Student: The target is a cupin domain-containing protein from Flavobacteriales, with this sequence: MKVKKNPKTQLLSEGKVFKNLKMMAEANTIGPKHLSVEESVLVILKGKAVLKINDKEYALEVGETKIIPGGIEHYLEIIEDTEAIHIMPVDNKIKILIE

The starting nanobody is: QVQLQESGGGLVQAGGSLRLSCAASGRTFDVQSMGWFRQAPGKEREFVAAISAIGGSTYDADSVKGRFAISRDNAKNTVYLQMNSLKPEDTAVYYCAALESVYYSLRAEYYDYWGQGTQVTVSS

Structure prediction before any mutation:
Amino acid sequence: MKVKKNPKTQLLSEGKVFKNLKMMAEANTIGPKHLSVEESVLVILKGKAVLKINDKEYALEVGETKIIPGGIEHYLEIIEDTEAIHIMPVDNKIKILIE
Amino acid sequence: QVQLQESGGGLVQAGGSLRLSCAASGRTFDVQSMGWFRQAPGKEREFVAAISAIGGSTYDADSVKGRFAISRDNAKNTVYLQMNSLKPEDTAVYYCAALESVYYSLRAEYYDYWGQGTQVTVSS
């Protein structure tokens, strides 16, 4: 059974259009259900995770990229200690869904 | 809305310390990122520090890194700015801001709610 735990994030760089965030999450955890207002890109640097979105699952492994659609609820299930880059528009907002 | 109220500003000697507080009203503090900005007379508002809603991630502007620290107390709906080793160039009105995102921004125009500001004056 996996434990709910928020990933740690850190701003790495920000340009005029995009910002890049480092995401770090522990194995055997489940991140919060959330959405991003704008479309974003997730790039896996280390580890293994599963993206849960629209009743579908997408395995994410080192070197894989995933377009995460804007406005759609999703969460990550972390299989191995995972590090990722999350690329998004500078005006993007990420909202946690409580309920 | 969210209403934000800063406090803790004042006059301090160079090398001294101040702690600013920002009390937030409303039910969404736990899912909002918070930031501190400042504006000196005749200058544009500039980023000082930010803290994410979750995970406790912080970011400090280069001009204050190592001297200022942002923190939050979700039980009290309050964000703080600890200011150490103050310099005359830190003199400004300091503003608290809230963003409806768990992830902060370095750009003032993306913040949704703003306090009225508190004056910090550092004398030499």

Tutor: Every structure here, and every verdict on whether binding rises, falls or holds, is computed rather than measured.

Student: Numbering each chain sequentially, how does binding shift, if at all, with Ser57→Arg, Leu106→Ile and Tyr110→Trp in the binder?

Tutor: It is predicted to shift downward. Neither the start nor this variant settles into a credible pose, so there are no contacts to explain why. The start remains the parent, the design each round builds on.

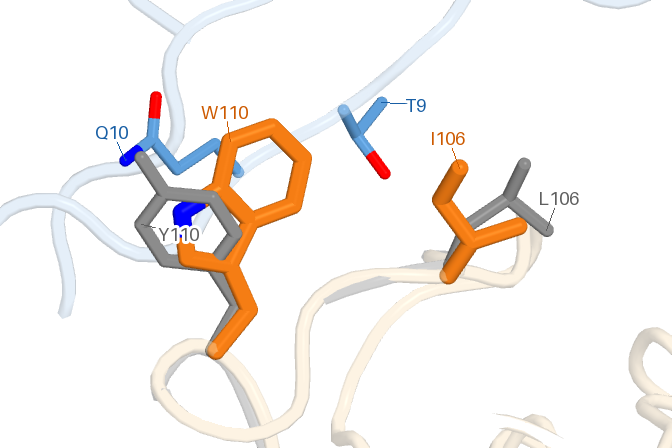
Tyr110→Trp and Leu106→Ile near target Thr9 and Gln10, with the old binder overlaid on the new pose; old side chains are gray, new ones orange and target residues blue. Dashes in these pictures mark polar contacts in a single prediction; some don't hold up in repeat predictions, and the text doesn't count them.

Student: Weaker or stronger: the binder with Val31→Leu, Val102→Ile and Tyr103→Phe?

Tutor: Much stronger, by prediction, and it becomes the parent. A well-defined pose now appears. Leu31 in CDR1 rests against target Ile96 and Ile98. In CDR3, Ile102 forms a backbone-to-backbone hydrogen bond with target Ile94 and packs against Ile94 and Ile96, while Phe103 lies on Thr9, Leu11 and Leu21. These largely nonpolar strand residues plausibly welcome greasier partners, though no single substitution can take the credit.

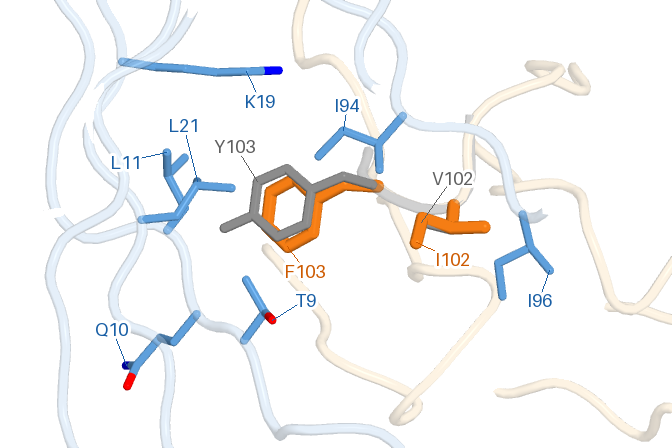
Tyr103→Phe and Val102→Ile with target Thr9, Leu11, Leu21, Ile94 and Ile96.

Student: Is the interaction likely to be reinforced by Ile102→Tyr and Phe103→Val?

Tutor: No, it is predicted to be undermined. Tyr102 keeps the isoleucine's contacts and adds a hydrogen bond to the backbone of target Pro7. But Val103 touches only Leu21 and Ile94, giving up Thr9 and Leu11. The smaller side chain may leave too much of that patch uncovered.

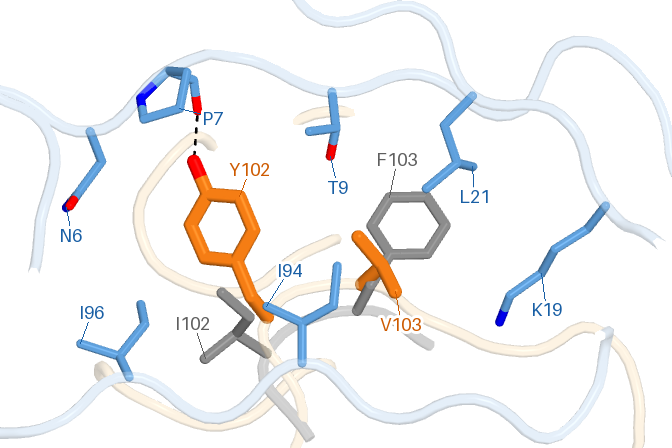
Phe103→Val and Ile102→Tyr with target Pro7, Thr9, Leu21, Ile94 and Ile96.

Student: Rank Tyr59→Glu with Leu106→Gly against the parent: which binds more strongly?

Tutor: The parent, by a wide predicted margin. Its Tyr59 in CDR2 and Leu106 in CDR3 both lean on target Leu11, and the variant has no reliable pose. Replacing those neighbours with a charge and a glycine probably strips away hydrophobic cover.

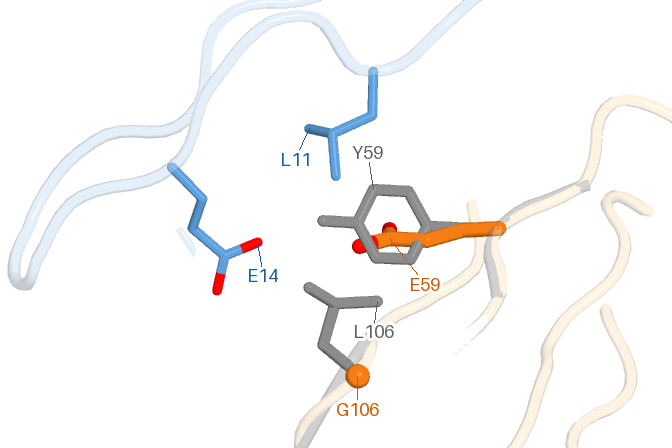
Tyr59→Glu and Leu106→Gly near target Leu11 and Glu14, with the variant overlaid on the parent's pose.

Student: Is it true that Ile54→Thr and Ser57→Asp would leave binding unaffected?

Tutor: No, predicted binding drops sharply, and the pose becomes uncertain. In the parent's CDR2, Ile54 packs against target Asn6 and Ile96, and Ser57 hydrogen-bonds to the backbone of Thr9. Threonine offers less nonpolar surface and aspartate cannot ordinarily donate a side-chain hydrogen bond, so either could contribute.

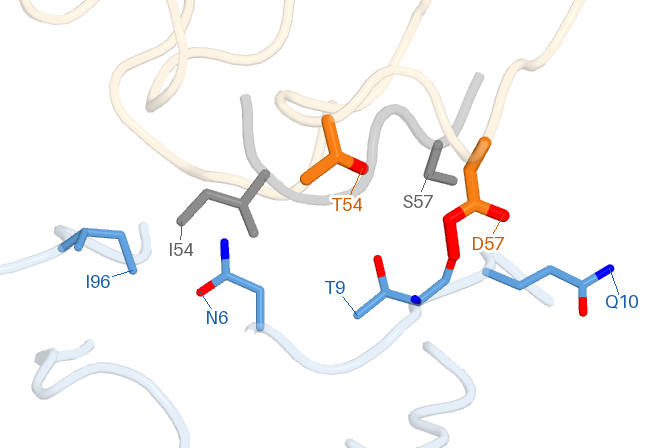
Ile54→Thr and Ser57→Asp with target Asn6, Thr9, Gln10 and Ile96.

Student: Do Ile54→Asn and Ser101→Leu favour binding or disfavour it?

Tutor: They strongly disfavour it in the model, which finds no dependable pose. The parent's Ser101 in CDR3 sits against target Lys93 and hydrogen-bonds to the backbone of Ile94. Leucine has no hydroxyl and may crowd that strand, while Asn54 puts a polar group where isoleucine meets Ile96.

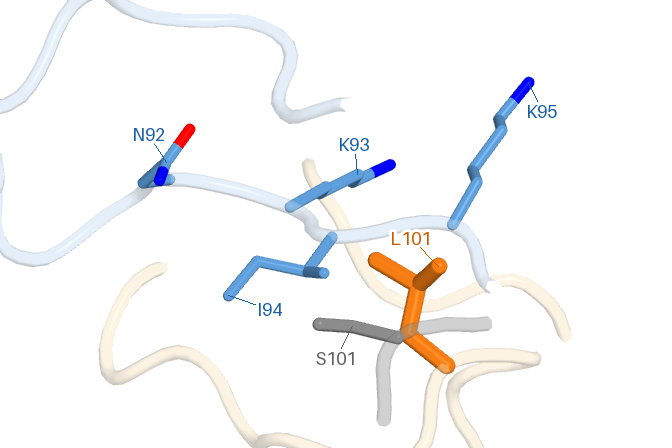
Ser101→Leu beside target Asn92, Lys93, Ile94 and Lys95.

Student: Could you tell me which way binding moves with Ser57→Asn and Tyr59→Val?

Tutor: Downward, in the prediction. The pose shifts, and both positions leave their partners, target Thr9 and Leu11. Asn57 instead hydrogen-bonds to the backbone of Ile94 and touches Lys95, while Val59 meets Ile98. The new contacts apparently do not make up for the old arrangement.

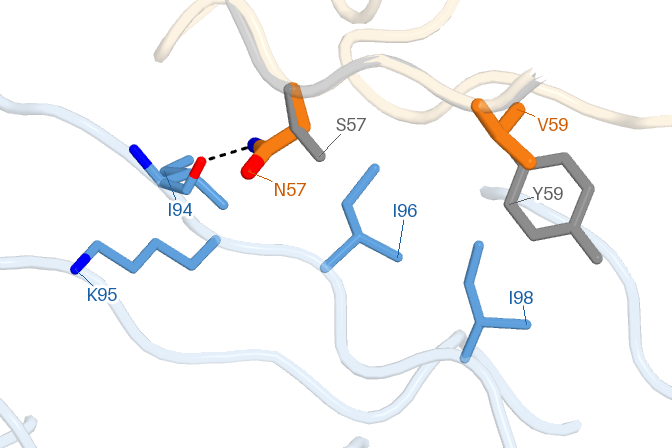
Ser57→Asn and Tyr59→Val near target Ile94, Lys95, Ile96 and Ile98, with the old binder overlaid on the new pose.

Student: Weaker or stronger with Ile102→Val and Tyr110→Leu?

Tutor: Stronger, as computed, so this is the new parent. Val102 keeps the backbone bond to target Ile94 and the packing on Ile94 and Ile96, so valine seems sufficient there. In CDR3, Leu110 touches loop residue Asp91, whereas tyrosine also reaches Val90. Binder Leu31 loses its contact with Ile96, and binder Leu99 its packing on Lys93. These changes do not explain the gain.

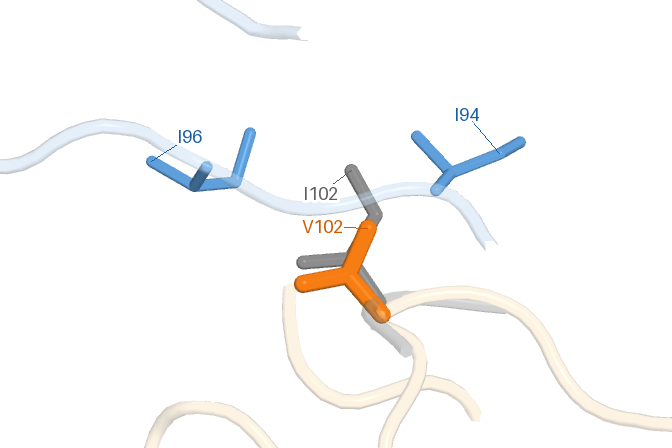
Ile102→Val with target Ile94 and Ile96.

Student: Are Gly56→Tyr and Ser57→Gly likely to reinforce the interaction?

Tutor: No, they are expected to undermine it. Position 56 in CDR2 has no lasting target contact with either residue. The parent's Ser57 hydrogen-bonds to target Gln10 as well as the Thr9 backbone, but Gly57 only grazes Thr9. Binder Phe103 also loses touch with Gln10. The missing hydroxyl is a plausible cause, although the tyrosine could alter the loop too.

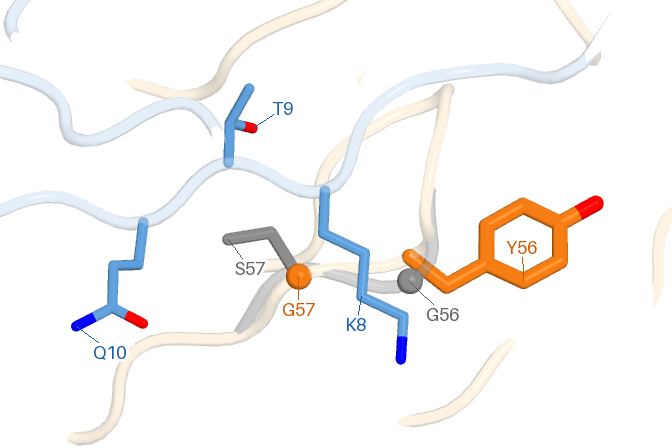
Ser57→Gly and Gly56→Tyr with target Lys8, Thr9 and Gln10.

Student: Which binds more strongly, the parent or a variant with Gly55→Phe, Leu99→Ile and Tyr104→Asn?

Tutor: The parent is predicted to be far stronger, and the variant has no convincing pose. In the parent, Gly55 makes no consistent contact and Leu99 just brushes target Lys93. Tyr104 in CDR3 does more, packing on Leu11 and hydrogen-bonding through its backbone to Lys19. Losing its ring is my main suspicion, but it is not tested alone.

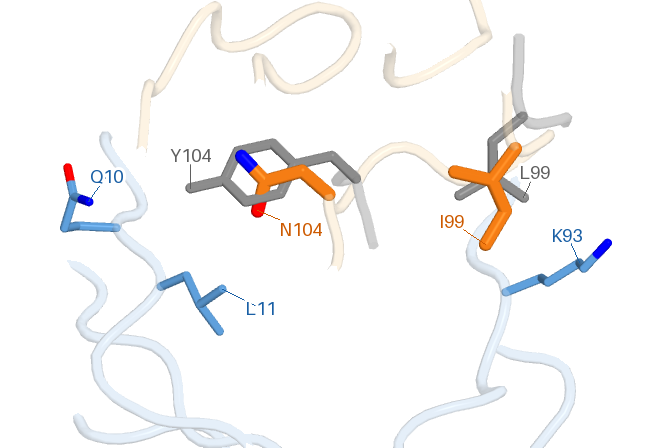
Tyr104→Asn and Leu99→Ile with target Gln10, Leu11 and Lys93.

Student: Would Tyr59→Glu, Phe103→Leu and Tyr104→Phe leave binding as it is?

Tutor: No, it is predicted to drop. Phe104 preserves the tyrosine's contacts, suggesting they do not need the hydroxyl. However, Glu59 scarcely reaches target Leu11, and Leu103 keeps Leu21 but trades Thr9, Gln10 and Leu11 for Met88 and Ile94. Thinner coverage of Leu11 may be the cost.

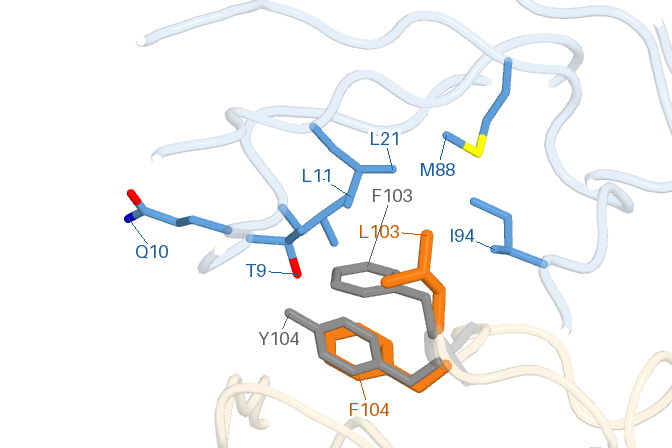
Phe103→Leu and Tyr104→Phe with target Thr9, Gln10, Leu11, Leu21, Met88 and Ile94.

Student: Is binding favoured or disfavoured by Ile54→Val, Leu99→Phe and Tyr104→Ile?

Tutor: Heavily disfavoured, the model says, with no trustworthy pose. All the new side chains are hydrophobic, so shape may matter too. Valine has less reach toward target Asn6 and Ile96, phenylalanine adds bulk by Lys93, and isoleucine lacks a flat face for Leu11.

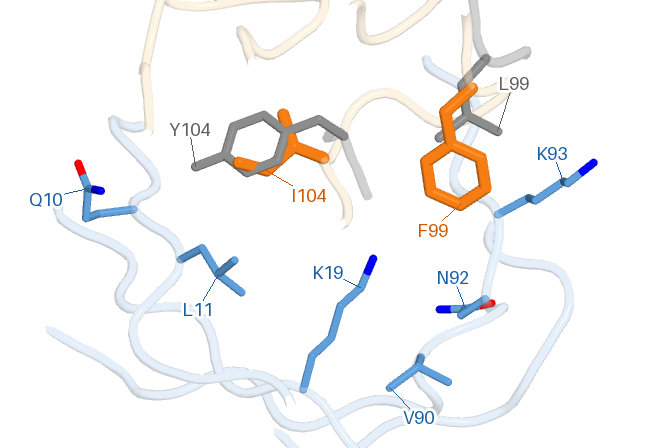
Tyr104→Ile and Leu99→Phe with target Gln10, Leu11, Lys19 and Lys93.

Student: How does binding shift, if at all, with Ser101→Lys, Phe103→Gln and Tyr104→His?

Tutor: Steeply downward, by prediction, and no clear pose survives. Lys101 would bring a positive charge next to target Lys93, where serine bonds to the Ile94 backbone. Gln103 and His104 would offer more polar groups to Leu11 and its neighbours. Any of these mismatches could matter.

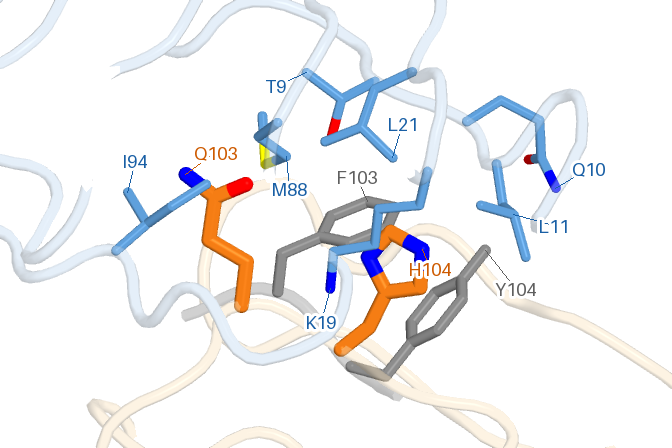
Phe103→Gln and Tyr104→His near target Thr9, Leu11 and Leu21, with the variant overlaid on the parent's pose.

Student: Weaker or stronger: Ser57→Thr, Val102→Ser and Tyr104→Arg?

Tutor: Much weaker in the model, without a settled pose. Thr57 retains a hydroxyl, but Ser102 gives up the nonpolar branch that meets target Ile94 and Ile96, and Arg104 replaces the ring on Leu11 with a charged chain. Both hydrophobic patches probably suffer.

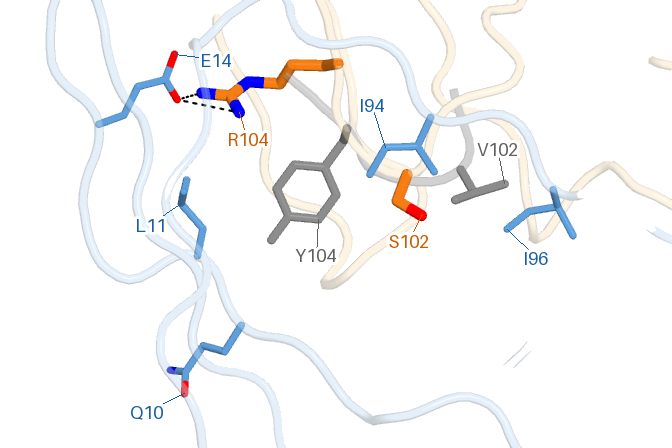
Tyr104→Arg and Val102→Ser with target Leu11, Glu14, Ile94 and Ile96.

Student: Is the interaction likely to be reinforced by Ile54→Leu and Tyr104→Asp?

Tutor: No, it is predicted to be badly undermined. Leu54 keeps target Asn6 but loses Ile96. Asp104 keeps the backbone bond to Lys19 but loses Leu11. Binder Phe103 also moves from Gln10 and Leu11 to Met88 and Ile94, while Ser57 gains packing on Gln10. That backbone bond seems unable to compensate for the lost nonpolar contacts.

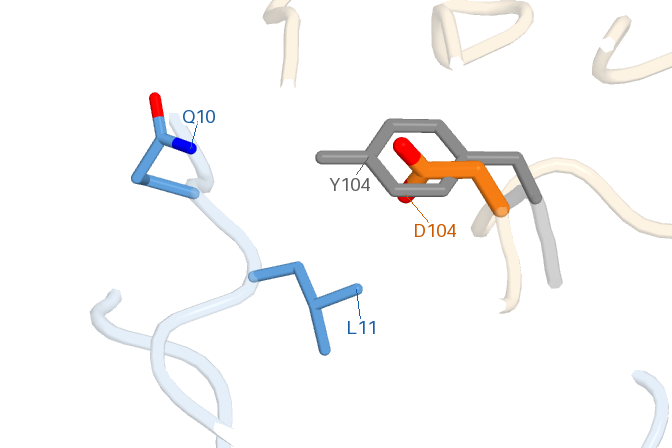
Tyr104→Asp with target Gln10 and Leu11.

Student: Rank Ser57→Asp with Phe103→Tyr against the parent: which is stronger?

Tutor: The parent, as modelled. The variant docks differently. Asp57 leaves target Thr9 and Gln10 for a salt bridge with Lys95 and a hydrogen bond to the Ile96 backbone. Tyr103 leaves the Leu11 patch, hydrogen-bonds to Asn6 and His34, and also touches Pro7, Pro32, Ile94 and Ile96. An impressive set of contacts in another pose need not mean an improvement.

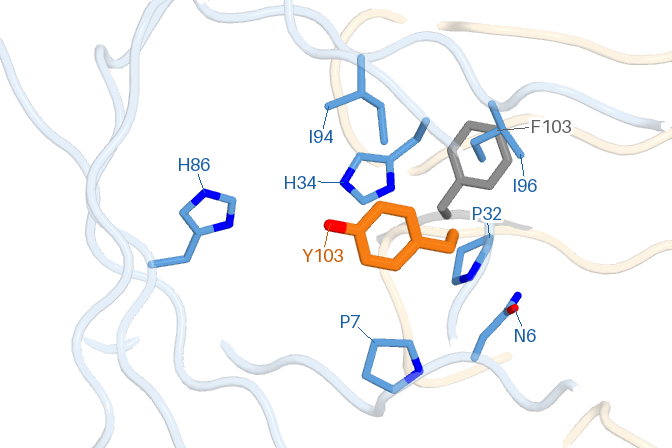
Phe103→Tyr near target Asn6, Pro7, Pro32, His34, Ile94 and Ile96, with the old binder overlaid on the new pose.

Student: Is it true that Thr58→Glu and Arg107→Leu would make no difference?

Tutor: No, computed binding falls a long way, and the pose is no longer reliable. The parent's Thr58 in CDR2 bonds through its backbone to target Gln10, and Arg107 in CDR3 lies against Val90. Those contacts alone hardly explain it. Together the substitutions make the binder more negative, which may sit poorly near target Glu14 and Asp91.

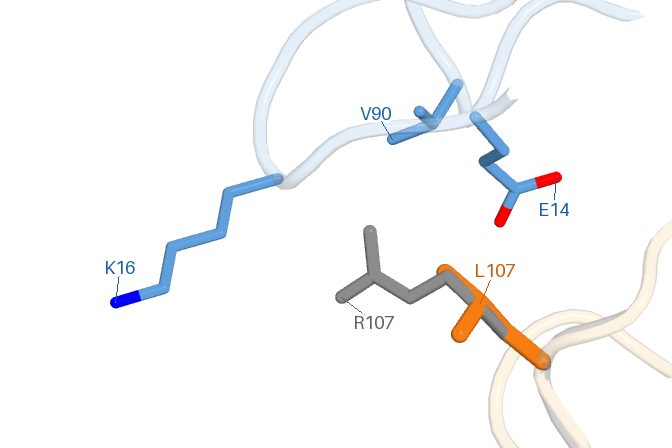
Arg107→Leu near target Glu14, Lys16 and Val90, with the variant overlaid on the parent's pose.

Student: Do Gly55→Gln and Leu99→Glu favour binding or disfavour it?

Tutor: They are predicted to favour it, and both are kept. Gln55 in CDR2 lightly brushes target Asn6, Pro7 and Lys8, where glycine has no regular partner. Glu99 in CDR3 turns leucine's glancing contact with Lys93 into packing and a salt bridge. Binder Leu110 gains a backbone hydrogen bond to Lys93, while binder Asp112 loses its salt bridge to that lysine and Tyr104 its backbone bond to Lys19. Glutamate may be the better-placed partner for Lys93, though its effect is not separated from that of Gln55.

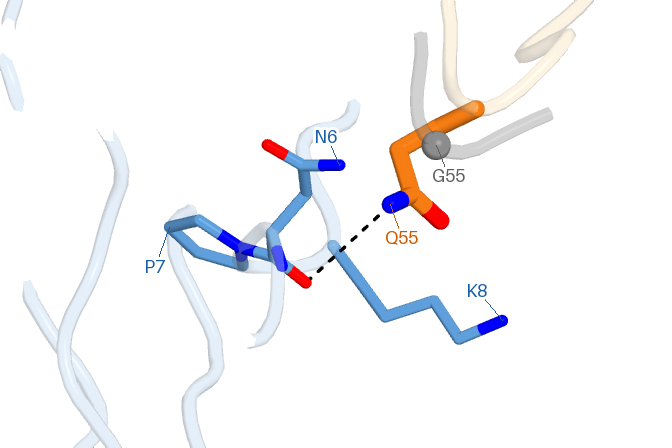
Gly55→Gln with target Asn6, Pro7 and Lys8.

Student: Which design is best overall?

Tutor: That last variant, which has a confident modelled interface and is predicted to bind far better than the start. It carries Val31→Leu, Gly55→Gln, Leu99→Glu, Tyr103→Phe and Tyr110→Leu, with position 102 back at valine. Its sequence is: QVQLQESGGGLVQAGGSLRLSCAASGRTFDLQSMGWFRQAPGKEREFVAAISAIQGSTYDADSVKGRFAISRDNAKNTVYLQMNSLKPEDTAVYYCAAEESVFYSLRAELYDYWGQGTQVTVSS

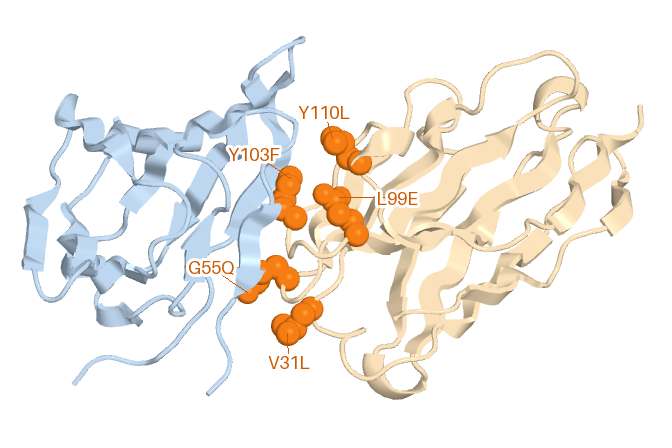
The whole final complex, with the target pale blue, the binder pale orange and side chains that differ from the start as orange spheres.

Student: What does this target want from a binder?

Tutor: The predictions favour nonpolar cover on two patches. Around target Leu11, that means phenylalanine at binder position 103, which also reaches Leu21, aromatic rings at 59 and 104, and leucine at 106. Along target Ile94, Ile96 and Ile98, it means valine or isoleucine at 102, with its backbone paired to Ile94, plus Ile54 and Leu31.

They also favour small serines at 57 and 101, bonding to the backbones of target Thr9 and Ile94. At the edges, Glu99 pairs with target Lys93, Leu110 meets Asp91 and Lys93, and Arg107 forms a salt bridge with Glu14 in the final model while bonding to the backbones of Gly15 and Lys16.

They argue against polar or charged groups facing those patches, shrinking the rings at 59, 103 or 104, and replacing Ile54, either serine or Arg107. Since every round combines substitutions, each single-position preference remains an inference.